Substitutions in a nanobody designed against glutaredoxin

The target is glutaredoxin: MIEIYGIPKEAYHCYGCISAMKLLDDLGIPYTLKPVFKQVGVDIIPDRDMIEELAGRLNSKSLRFVYPQIFINNEHIGGYKELRAIYDY

The starting nanobody, numbered sequentially rather than by an antibody scheme: EVQLVESGGGLVQAGGFLRLSCELRGSISNIIGMAWFRQAPGKEREFVAGMSRTIAYSEFVKGRFTISRDNAKSTVYLQMSSLKPEDTAIYFCARFALVRIGGIPTIEIYWGRGTQVTVSS

Co-folded model of the target and the binder:
């Protein structure tokens, strides 16, 4: 099971997020996007509940992260760079 | 039957070096990557270094550790230098494989048993 905490395209362009999802999509590997921004009316704002969930999983005191943050089978891998480093062997 | 066997851990003074080895005994179909993780007491297991066609390191070890491999020996290495007490942990090697479960592509992780690294001040 793969989980990607990431920035949806509606919020702003996240090269790492798009690249990670495309890599998995090209392989047909299912994953769950956990968007860290949400729509509230006409605004797109940070999803604090989702960001706090991520912080809890990382045992982090900070809510400031680089995105994406990727988990494979509940193991924290890191971002797109780390995903590439365990794929395409 | 598949085993990942780590070796090379031990007790070392701060500033020292160690070379960890991880030998694959048996075979794994469709390996897509290899990595080292570590786990300090009371903490989550964390990524250290990964290797496929590209290489990545965690920010905690960048510039001090080097991942490499010897395919003829089916072995992955972690060369550790400038060791700090904060590097004290059990180090695990991992191999990542692409498998199909019910026709669905899935990443499976094969773990070693771990090797203890202790860095004294």
């Amino acid at each position: 099971m793969i989980e990607i905490y990431g920035i949806p395209k509606e919020a702003y362009h996240c090269y790492g997020c798009i690249s990670a999802m495309k890599l998995l999509d090209d392989l047909g590997i299912p994953y769950t996007l956990k968007p860290v921004f949400k729509q509230v009316g006409v605004d797109i704002i940070p999803d604090r509940d989702m960001i706090e969930e991520l912080a809890g999983r990382l045992n982090s005191k900070s809510l400031r992260f680089v995105y994406p943050q990727i988990f494979i089978n509940n193991e924290h891998i890191g971002g797109y760079k780390e995903l590439r480093a365990i794929y395409d062997y | 039957e598949v085993q990942l066997v780590e070796s090379g851990g031990g007790l070392v003074q701060a500033g020292g070096f160690l070379r960890l080895s991880c030998e694959l005994r048996g075979s794994i179909s469709n390996i897509i990557g290899m990595a080292w993780f570590r786990q300090a007491p009371g903490k989550e297991r964390e990524f250290v270094a990964g290797m496929s066609r590209t290489i990545a390191y965690s920010e905690f070890v960048k510039g001090r550790f080097t991942i490499s491999r010897d395919n003829a020996k089916s072995t992955v290495y972690l060369q550790m230098s400038s060791l700090k007490p904060e590097d004290t942990a059990i180090y695990f090697c991992a191999r990542f494989a692409l498998v199909r479960i019910g026709g669905i592509p899935t990443i499976e992780i094969y773990w070693g048993r771990g090797t203890q690294v202790t860095v004294s001040s």

Nothing here is measured in the lab; the structures and the effects of the substitutions are all computed predictions.

1. Modeling suggests that with S52G/F96L the binder loses much of its affinity relative to the starting design, our first template. In the template, CDR2 S52 hydrogen-bonds to the backbone of target R84, A85 and Y87 at the end of the last helix, while CDR3 F96 lies against target I77 and I86. Glycine removes the hydroxyl and leucine shrinks the hydrophobic surface. Either could matter, but the variant cannot be placed reliably on the target.

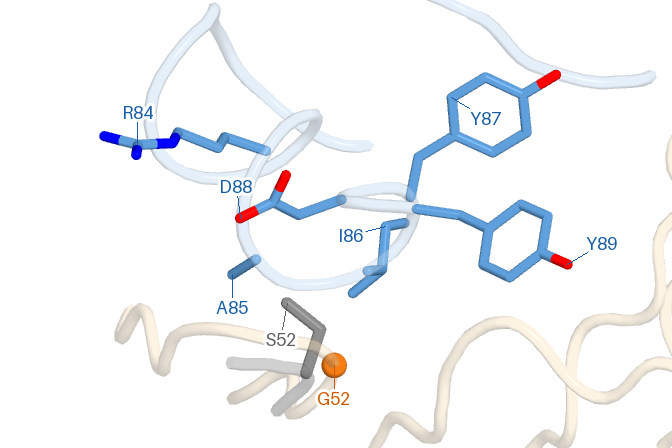
S52G beside target residues R84 to Y89, with the old side chain in gray, the new residue in orange and the target in blue. Only one of the repeated predictions is pictured each time, with dashes for its possible hydrogen bonds; the text follows the consensus of the predictions, so the two can differ.

2. S52V/P105I is predicted to be strongly unfavorable for binding. Valine puts a branched, nonpolar group where binder S52 meets the target backbone, and isoleucine replaces the rigid CDR3 proline that rests on target G28 and I29. Again no dependable complex emerges. Losing the serine is common to both variants so far, which makes it a suspect, though neither isolates it.

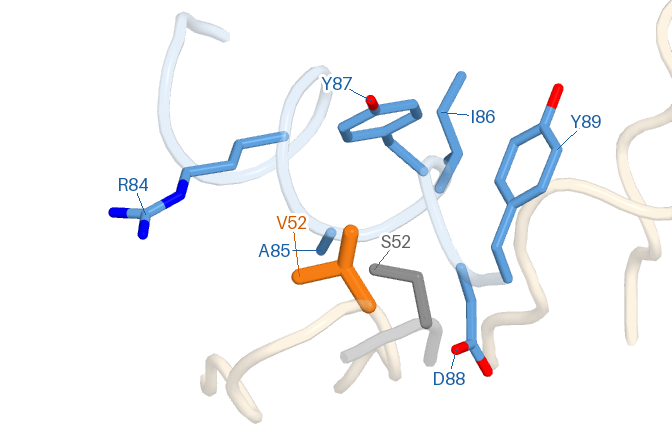
S52V and the target stretch from R84 to Y89.

3. The I32R variant is classed as affinity-enhancing in the prediction. Isoleucine at this CDR1 position contacts target Y87; arginine keeps that contact and extends to the terminal Y89. Its long chain and flat guanidinium group probably suit these aromatic rings. Binder S52 also gains contact with target Y89, and binder F96 and L98 engage target Y87. This variant becomes the template.

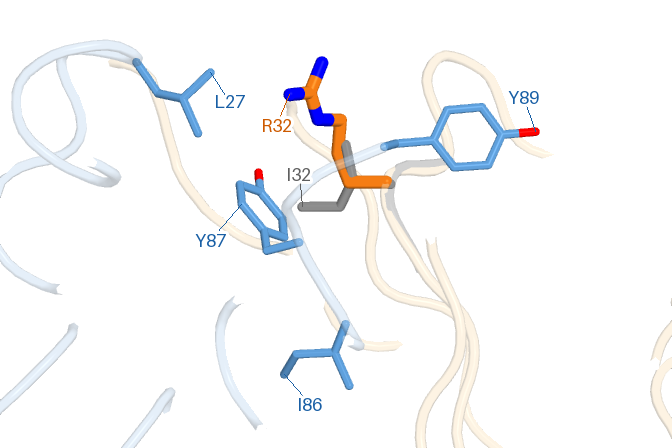
I32R with target L27, I86, Y87 and Y89.

4. With G33R/R53N, modeling suggests that the binder loses affinity. Binder G33 makes a main-chain hydrogen bond with target I86, which arginine trades for packing against I86 and Y87, while neighboring binder R32 loses its hold on that tyrosine. In CDR2, N53 still touches target D88 but gives up the salt bridge and the hydrogen bonds to the target's tail. Both sites shed polar contacts, so either may contribute.

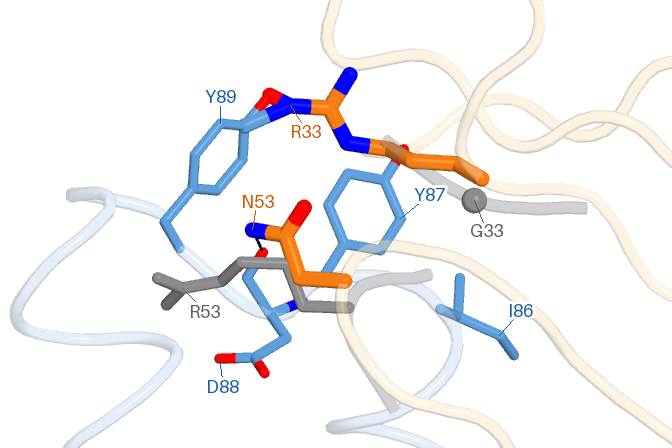
G33R and R53N alongside target I86, Y87, D88 and Y89.

5. G50E/I107L comes out as very unfavorable for predicted binding. Binder G50 only grazes target A85 and I86, and glutamate may force a charge into too little room there. CDR3 I107 sits among target I2, I29, I72 and Y87, a hydrophobic patch that leucine's different branching might fit less well. With no trustworthy pose for the variant, both explanations remain conjecture.

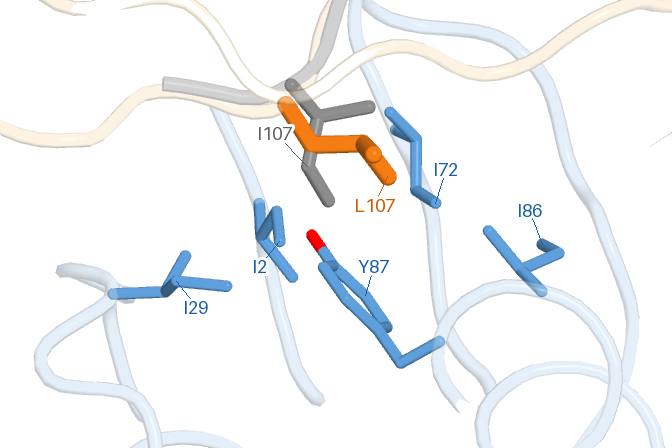
I107L among target I2, I29, I72, I86 and Y87.

6. For T54W/L98R, the computed classification is affinity-enhancing. Binder T54 hardly reaches the target, whereas tryptophan lies against target R84 and D88 and hydrogen-bonds to D88. In CDR3, R98 gives up leucine's packing on target I29 and Y87 but bonds to the backbone of target L27, at a helix end where a positive charge should be welcome. Binder P105 loosens from the target. The gain belongs to the pair, and both enter the template.

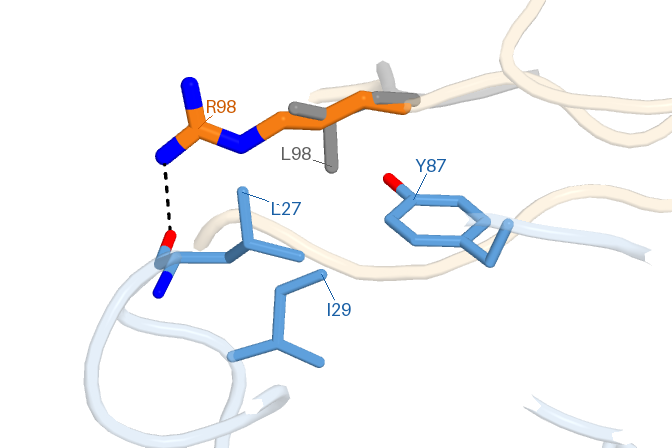
L98R near target L27, I29 and Y87.

7. Modeling suggests that the binder retains its affinity upon I55T. This CDR2 residue only brushes target A85, whether it is isoleucine or threonine. Although it follows W54 directly, it seems to contribute little to the interface, so a smaller, more polar side chain makes little difference. The template keeps I55.

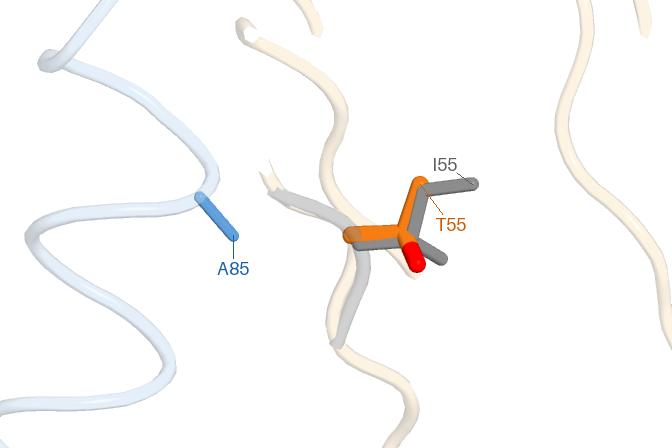
I55T next to target A85.

8. The predicted effect of A97L/I109V on binding is strongly unfavorable. Binder A97 is marginally in touch with target Y87, and leucine finds no lasting contact. Shortening binder I109 to valine weakens its packing on target I72. CDR1 suffers too, losing the contact of R32 with target Y87 and the bond from G33 to target I86. The bulkier leucine may be displacing neighboring loops, though its effect cannot be separated from the valine's.

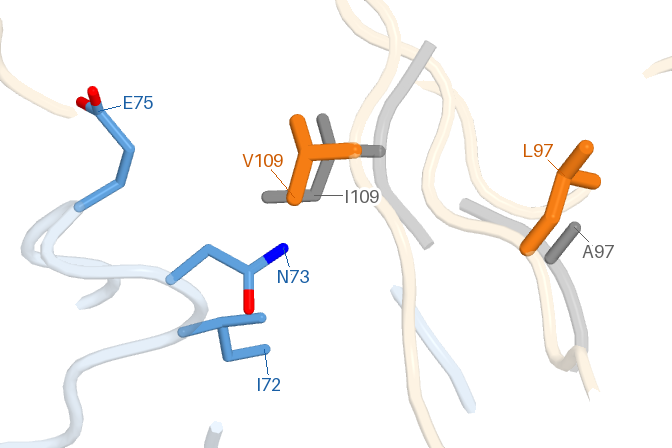
A97L and I109V with target I72, N73 and E75.

9. The I104T variant is classed as neutral for predicted affinity. CDR3 I104 leans on target P30, and threonine, which is also beta-branched, does the same. Binder S52 and R69 lose contacts with target Y89 at no evident cost. A fully hydrophobic side chain appears unnecessary at position 104, but the template stays as it is.

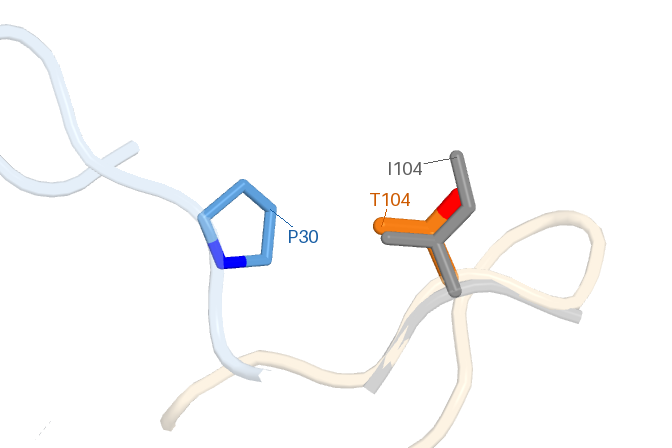
I104T against target P30.

10. Upon S52I, modeling points to a large loss of affinity. In the template, S52 is tucked against target A85, D88 and Y89 and hydrogen-bonds to the backbone of R84 and D88. The isoleucine variant has no reliable bound arrangement. This substitution isolates position 52, and the likely reading is that the end of the target helix needs a small hydrogen-bond donor, which also fits the earlier glycine and valine variants.

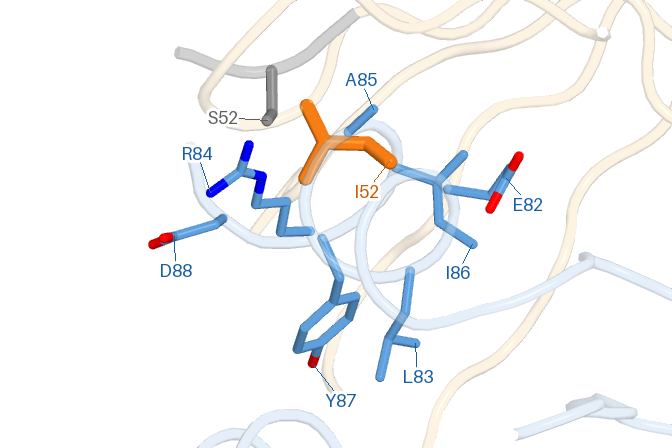
S52I laid onto the template's pose, with target residues E82 to D88.

11. P105T is predicted to be unfavorable for binding. By now binder P105 only skims target L27 to P30, and threonine actually packs more closely on G28, so the local contacts do not explain the loss. Proline may help hold CDR3 in shape. Farther away, binder S52 loses packing on target A85 and D88, although it gains a hydrogen bond to the A85 backbone.

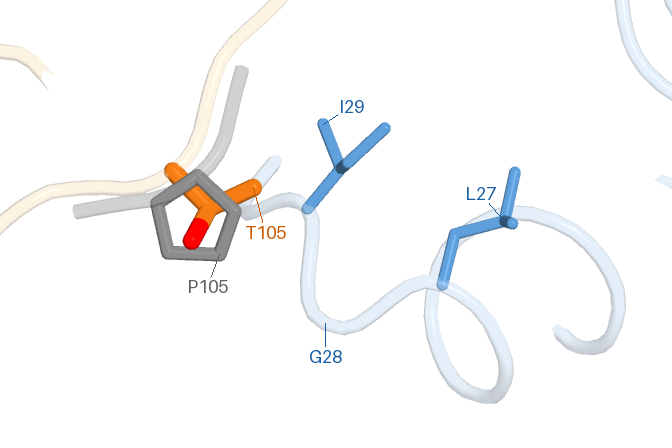
P105T beside target L27, G28 and I29.

12. The prediction classes T106Y/I107L as strongly affinity-reducing. Binder position 106 stays at the fringe of the interface as tyrosine, and L107 meets the same target residues as isoleucine does: I2, I72 and Y87. Those contacts hardly account for so large a drop. Binder F96 does lose target I77, and binder S52 its packing on target D88, so the pair may change how the whole nanobody sits.

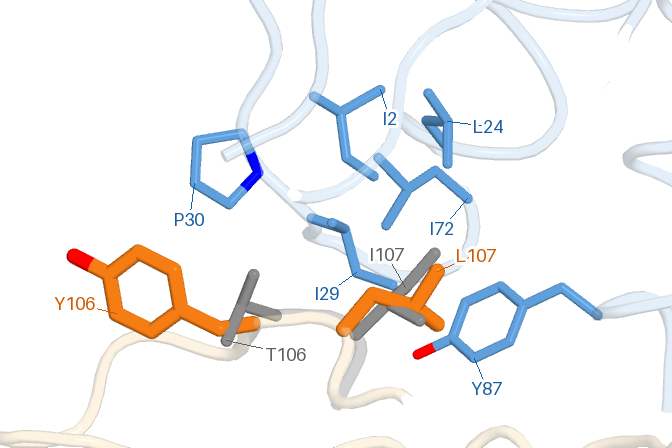
T106Y and I107L with target I2, I29, P30, I72 and Y87.

13. Modeling suggests that S52D/I107P costs the binder a great deal of affinity. Binder D52 keeps only the main-chain bond with target A85, and its neighbors M51 and R53 lose their own main-chain bonds to the target. A carboxylate cannot replace serine as a donor and is probably repelled by the carbonyls at the helix end. Binder P107 stays on the hydrophobic patch and bonds to target N73 but loses Y87, so it may share the blame.

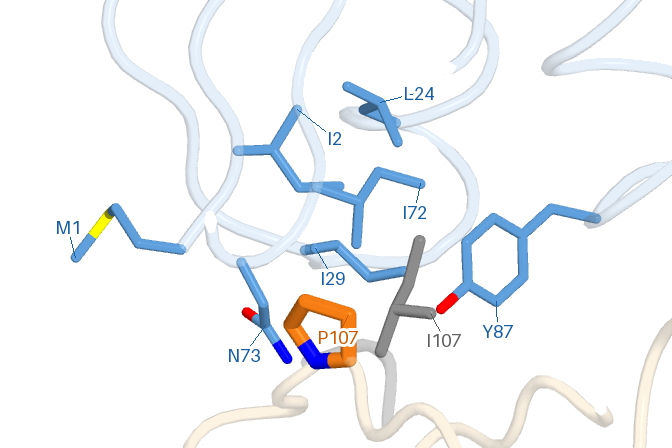
I107P among target I2, I29, I72, N73 and Y87.

14. M34W/R53H is computed to be favorable for binding. Binder H53 gives up the salt bridge to target D88, but keeps the main-chain bond there and the packing on Y89, and adds a hydrogen bond to the Y89 backbone. Binder position 34 scarcely meets target A85 and I86 before or after, so any effect of tryptophan is probably indirect. Binder W54 and A56 gain packing on target A85 and E82, respectively. Both substitutions join the template, their contributions unresolved.

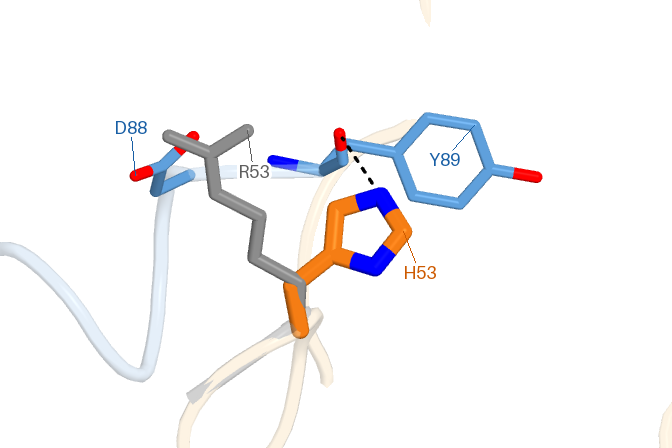
R53H with target D88 and Y89.

15. On the new template, I55T is classed as affinity-neutral by the prediction. Both side chains again make only glancing contact with target A85. The changes at binder positions 34 and 53 have apparently given this residue no new role, and the threonine is not carried forward.

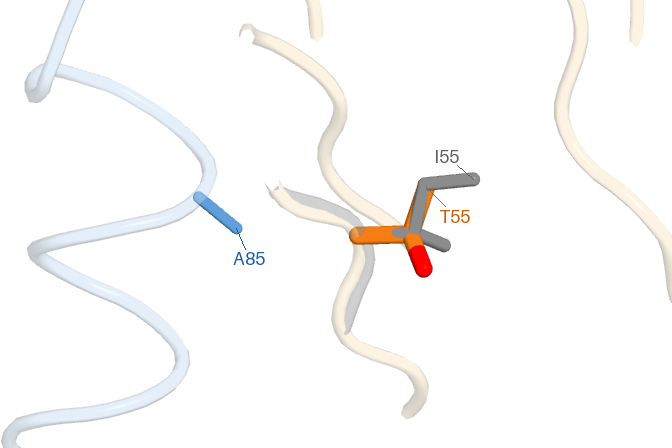
I55T and nearby target A85.

16. With S29P/I55T, modeling suggests that affinity is retained. CDR1 position 29 has no persistent contact with the target as serine or proline, and binder T55 remains at the margin of target A85. The loop seems to tolerate proline's backbone restriction without profiting from it. The template is unchanged.

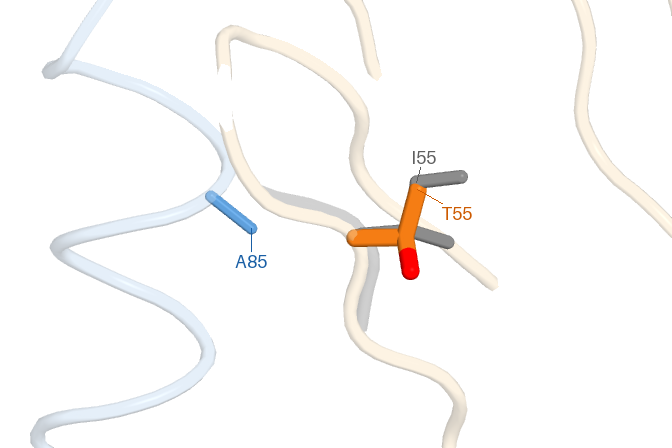
The I55T substitution of this variant, beside target A85.

17. R98S/I107L is unfavorable for predicted binding. Serine is presumably too short to make the bond from binder R98 to the backbone of target L27, and it keeps only a trace of the contact with Y87. Binder L107 holds target I72 and Y87 but loses I2 and I29, and binder F96 again comes away from target I77. Every variant with I107L has fallen behind its template, though always in the company of another substitution.

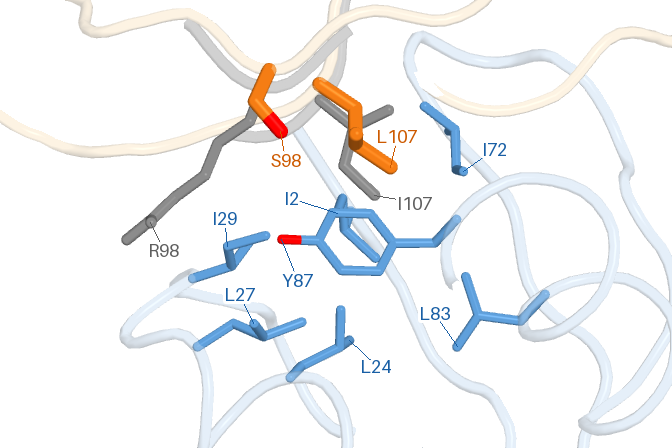
R98S and I107L with target I2, L27, I29, I72 and Y87.

18. For Y57F, the predicted classification is affinity-neutral. This CDR2 ring is barely within reach of target E82 with or without its hydroxyl, so that group appears dispensable. Binder R32 loses its packing on target Y89 without a clear penalty, a caution against leaning too heavily on any single contact. The template keeps Y57.

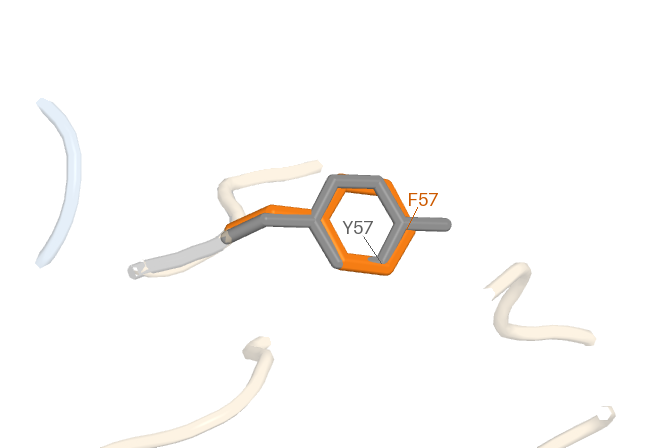
Y57F, with no target residue close enough to be drawn.

19. Modeling suggests that upon R32I/H53R the binder loses much of its affinity. Both substitutions restore starting residues. Binder I32 touches target Y87 but no longer Y89, and binder R53 regains the salt bridge to target D88 while losing the bond to the Y89 backbone. Binder W54 also loses target A85, and binder R98 its bond to target L27. The result supports R32 and H53 as a pair, and the restored salt bridge evidently does not make up for them.

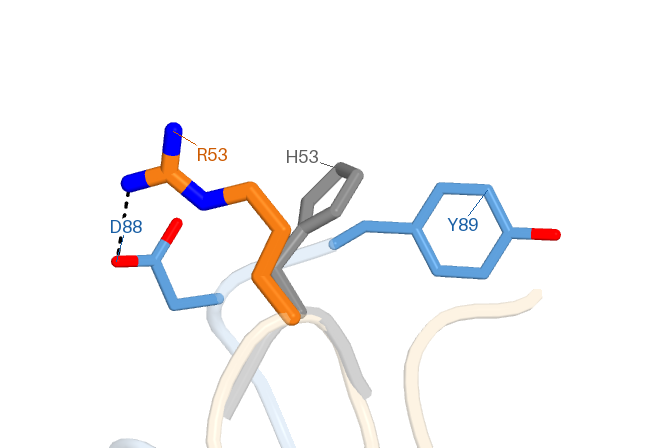
H53R beside target D88 and Y89.

The best design is variant 14, which carries I32R/M34W/R53H/T54W/L98R. Its interface is modeled with confidence, and it is predicted to bind far better than the starting nanobody.

Its sequence is: EVQLVESGGGLVQAGGFLRLSCELRGSISNIRGWAWFRQAPGKEREFVAGMSHWIAYSEFVKGRFTISRDNAKSTVYLQMSSLKPEDTAIYFCARFARVRIGGIPTIEIYWGRGTQVTVSS

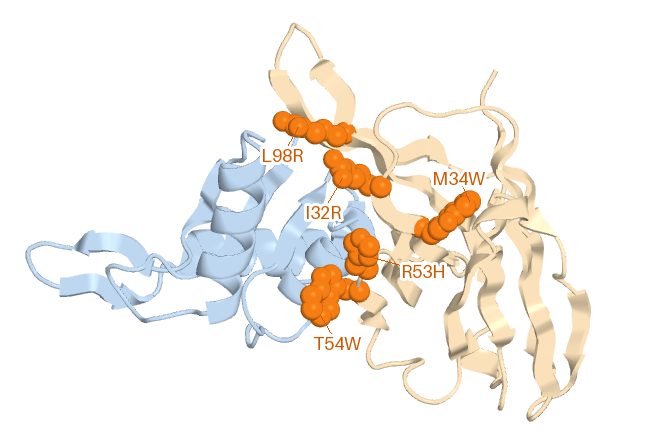
The whole final complex, with the target in pale blue, the binder in pale orange and the side chains that differ from the start as orange spheres.

The predictions favor a binder that grips the end of the target's last helix and its tail, R84 to Y89, largely through the target's backbone. Serine at binder position 52 is the clearest preference, with main-chain bonds from binder G33, M51 and H53 around it. Long or aromatic side chains that can also donate hydrogen bonds do well nearby: binder R32 on target Y87 and Y89, H53 on target Y89, W54 on target R84 and D88, and R98 reaching target L27. Of these, only R32 shows its benefit alone.

The other side of the site favors hydrophobic packing, with binder F96 on target I77 and I86, I107 among target I2, I29, I72 and Y87, and I109 on target I72. Framework F37, F47 and W111 cover target I77, E82 and E75, and framework R45 pairs with target E75, although no variant tests these positions.

The predictions argue against replacing binder S52 or P105 and, less certainly because the evidence comes from pairs, against enlarging G33, G50 or A97, reshaping I107 or trimming F96 and I109. Binder positions 29, 55, 57 and 104 accept the substitutions tried with little change in predicted affinity.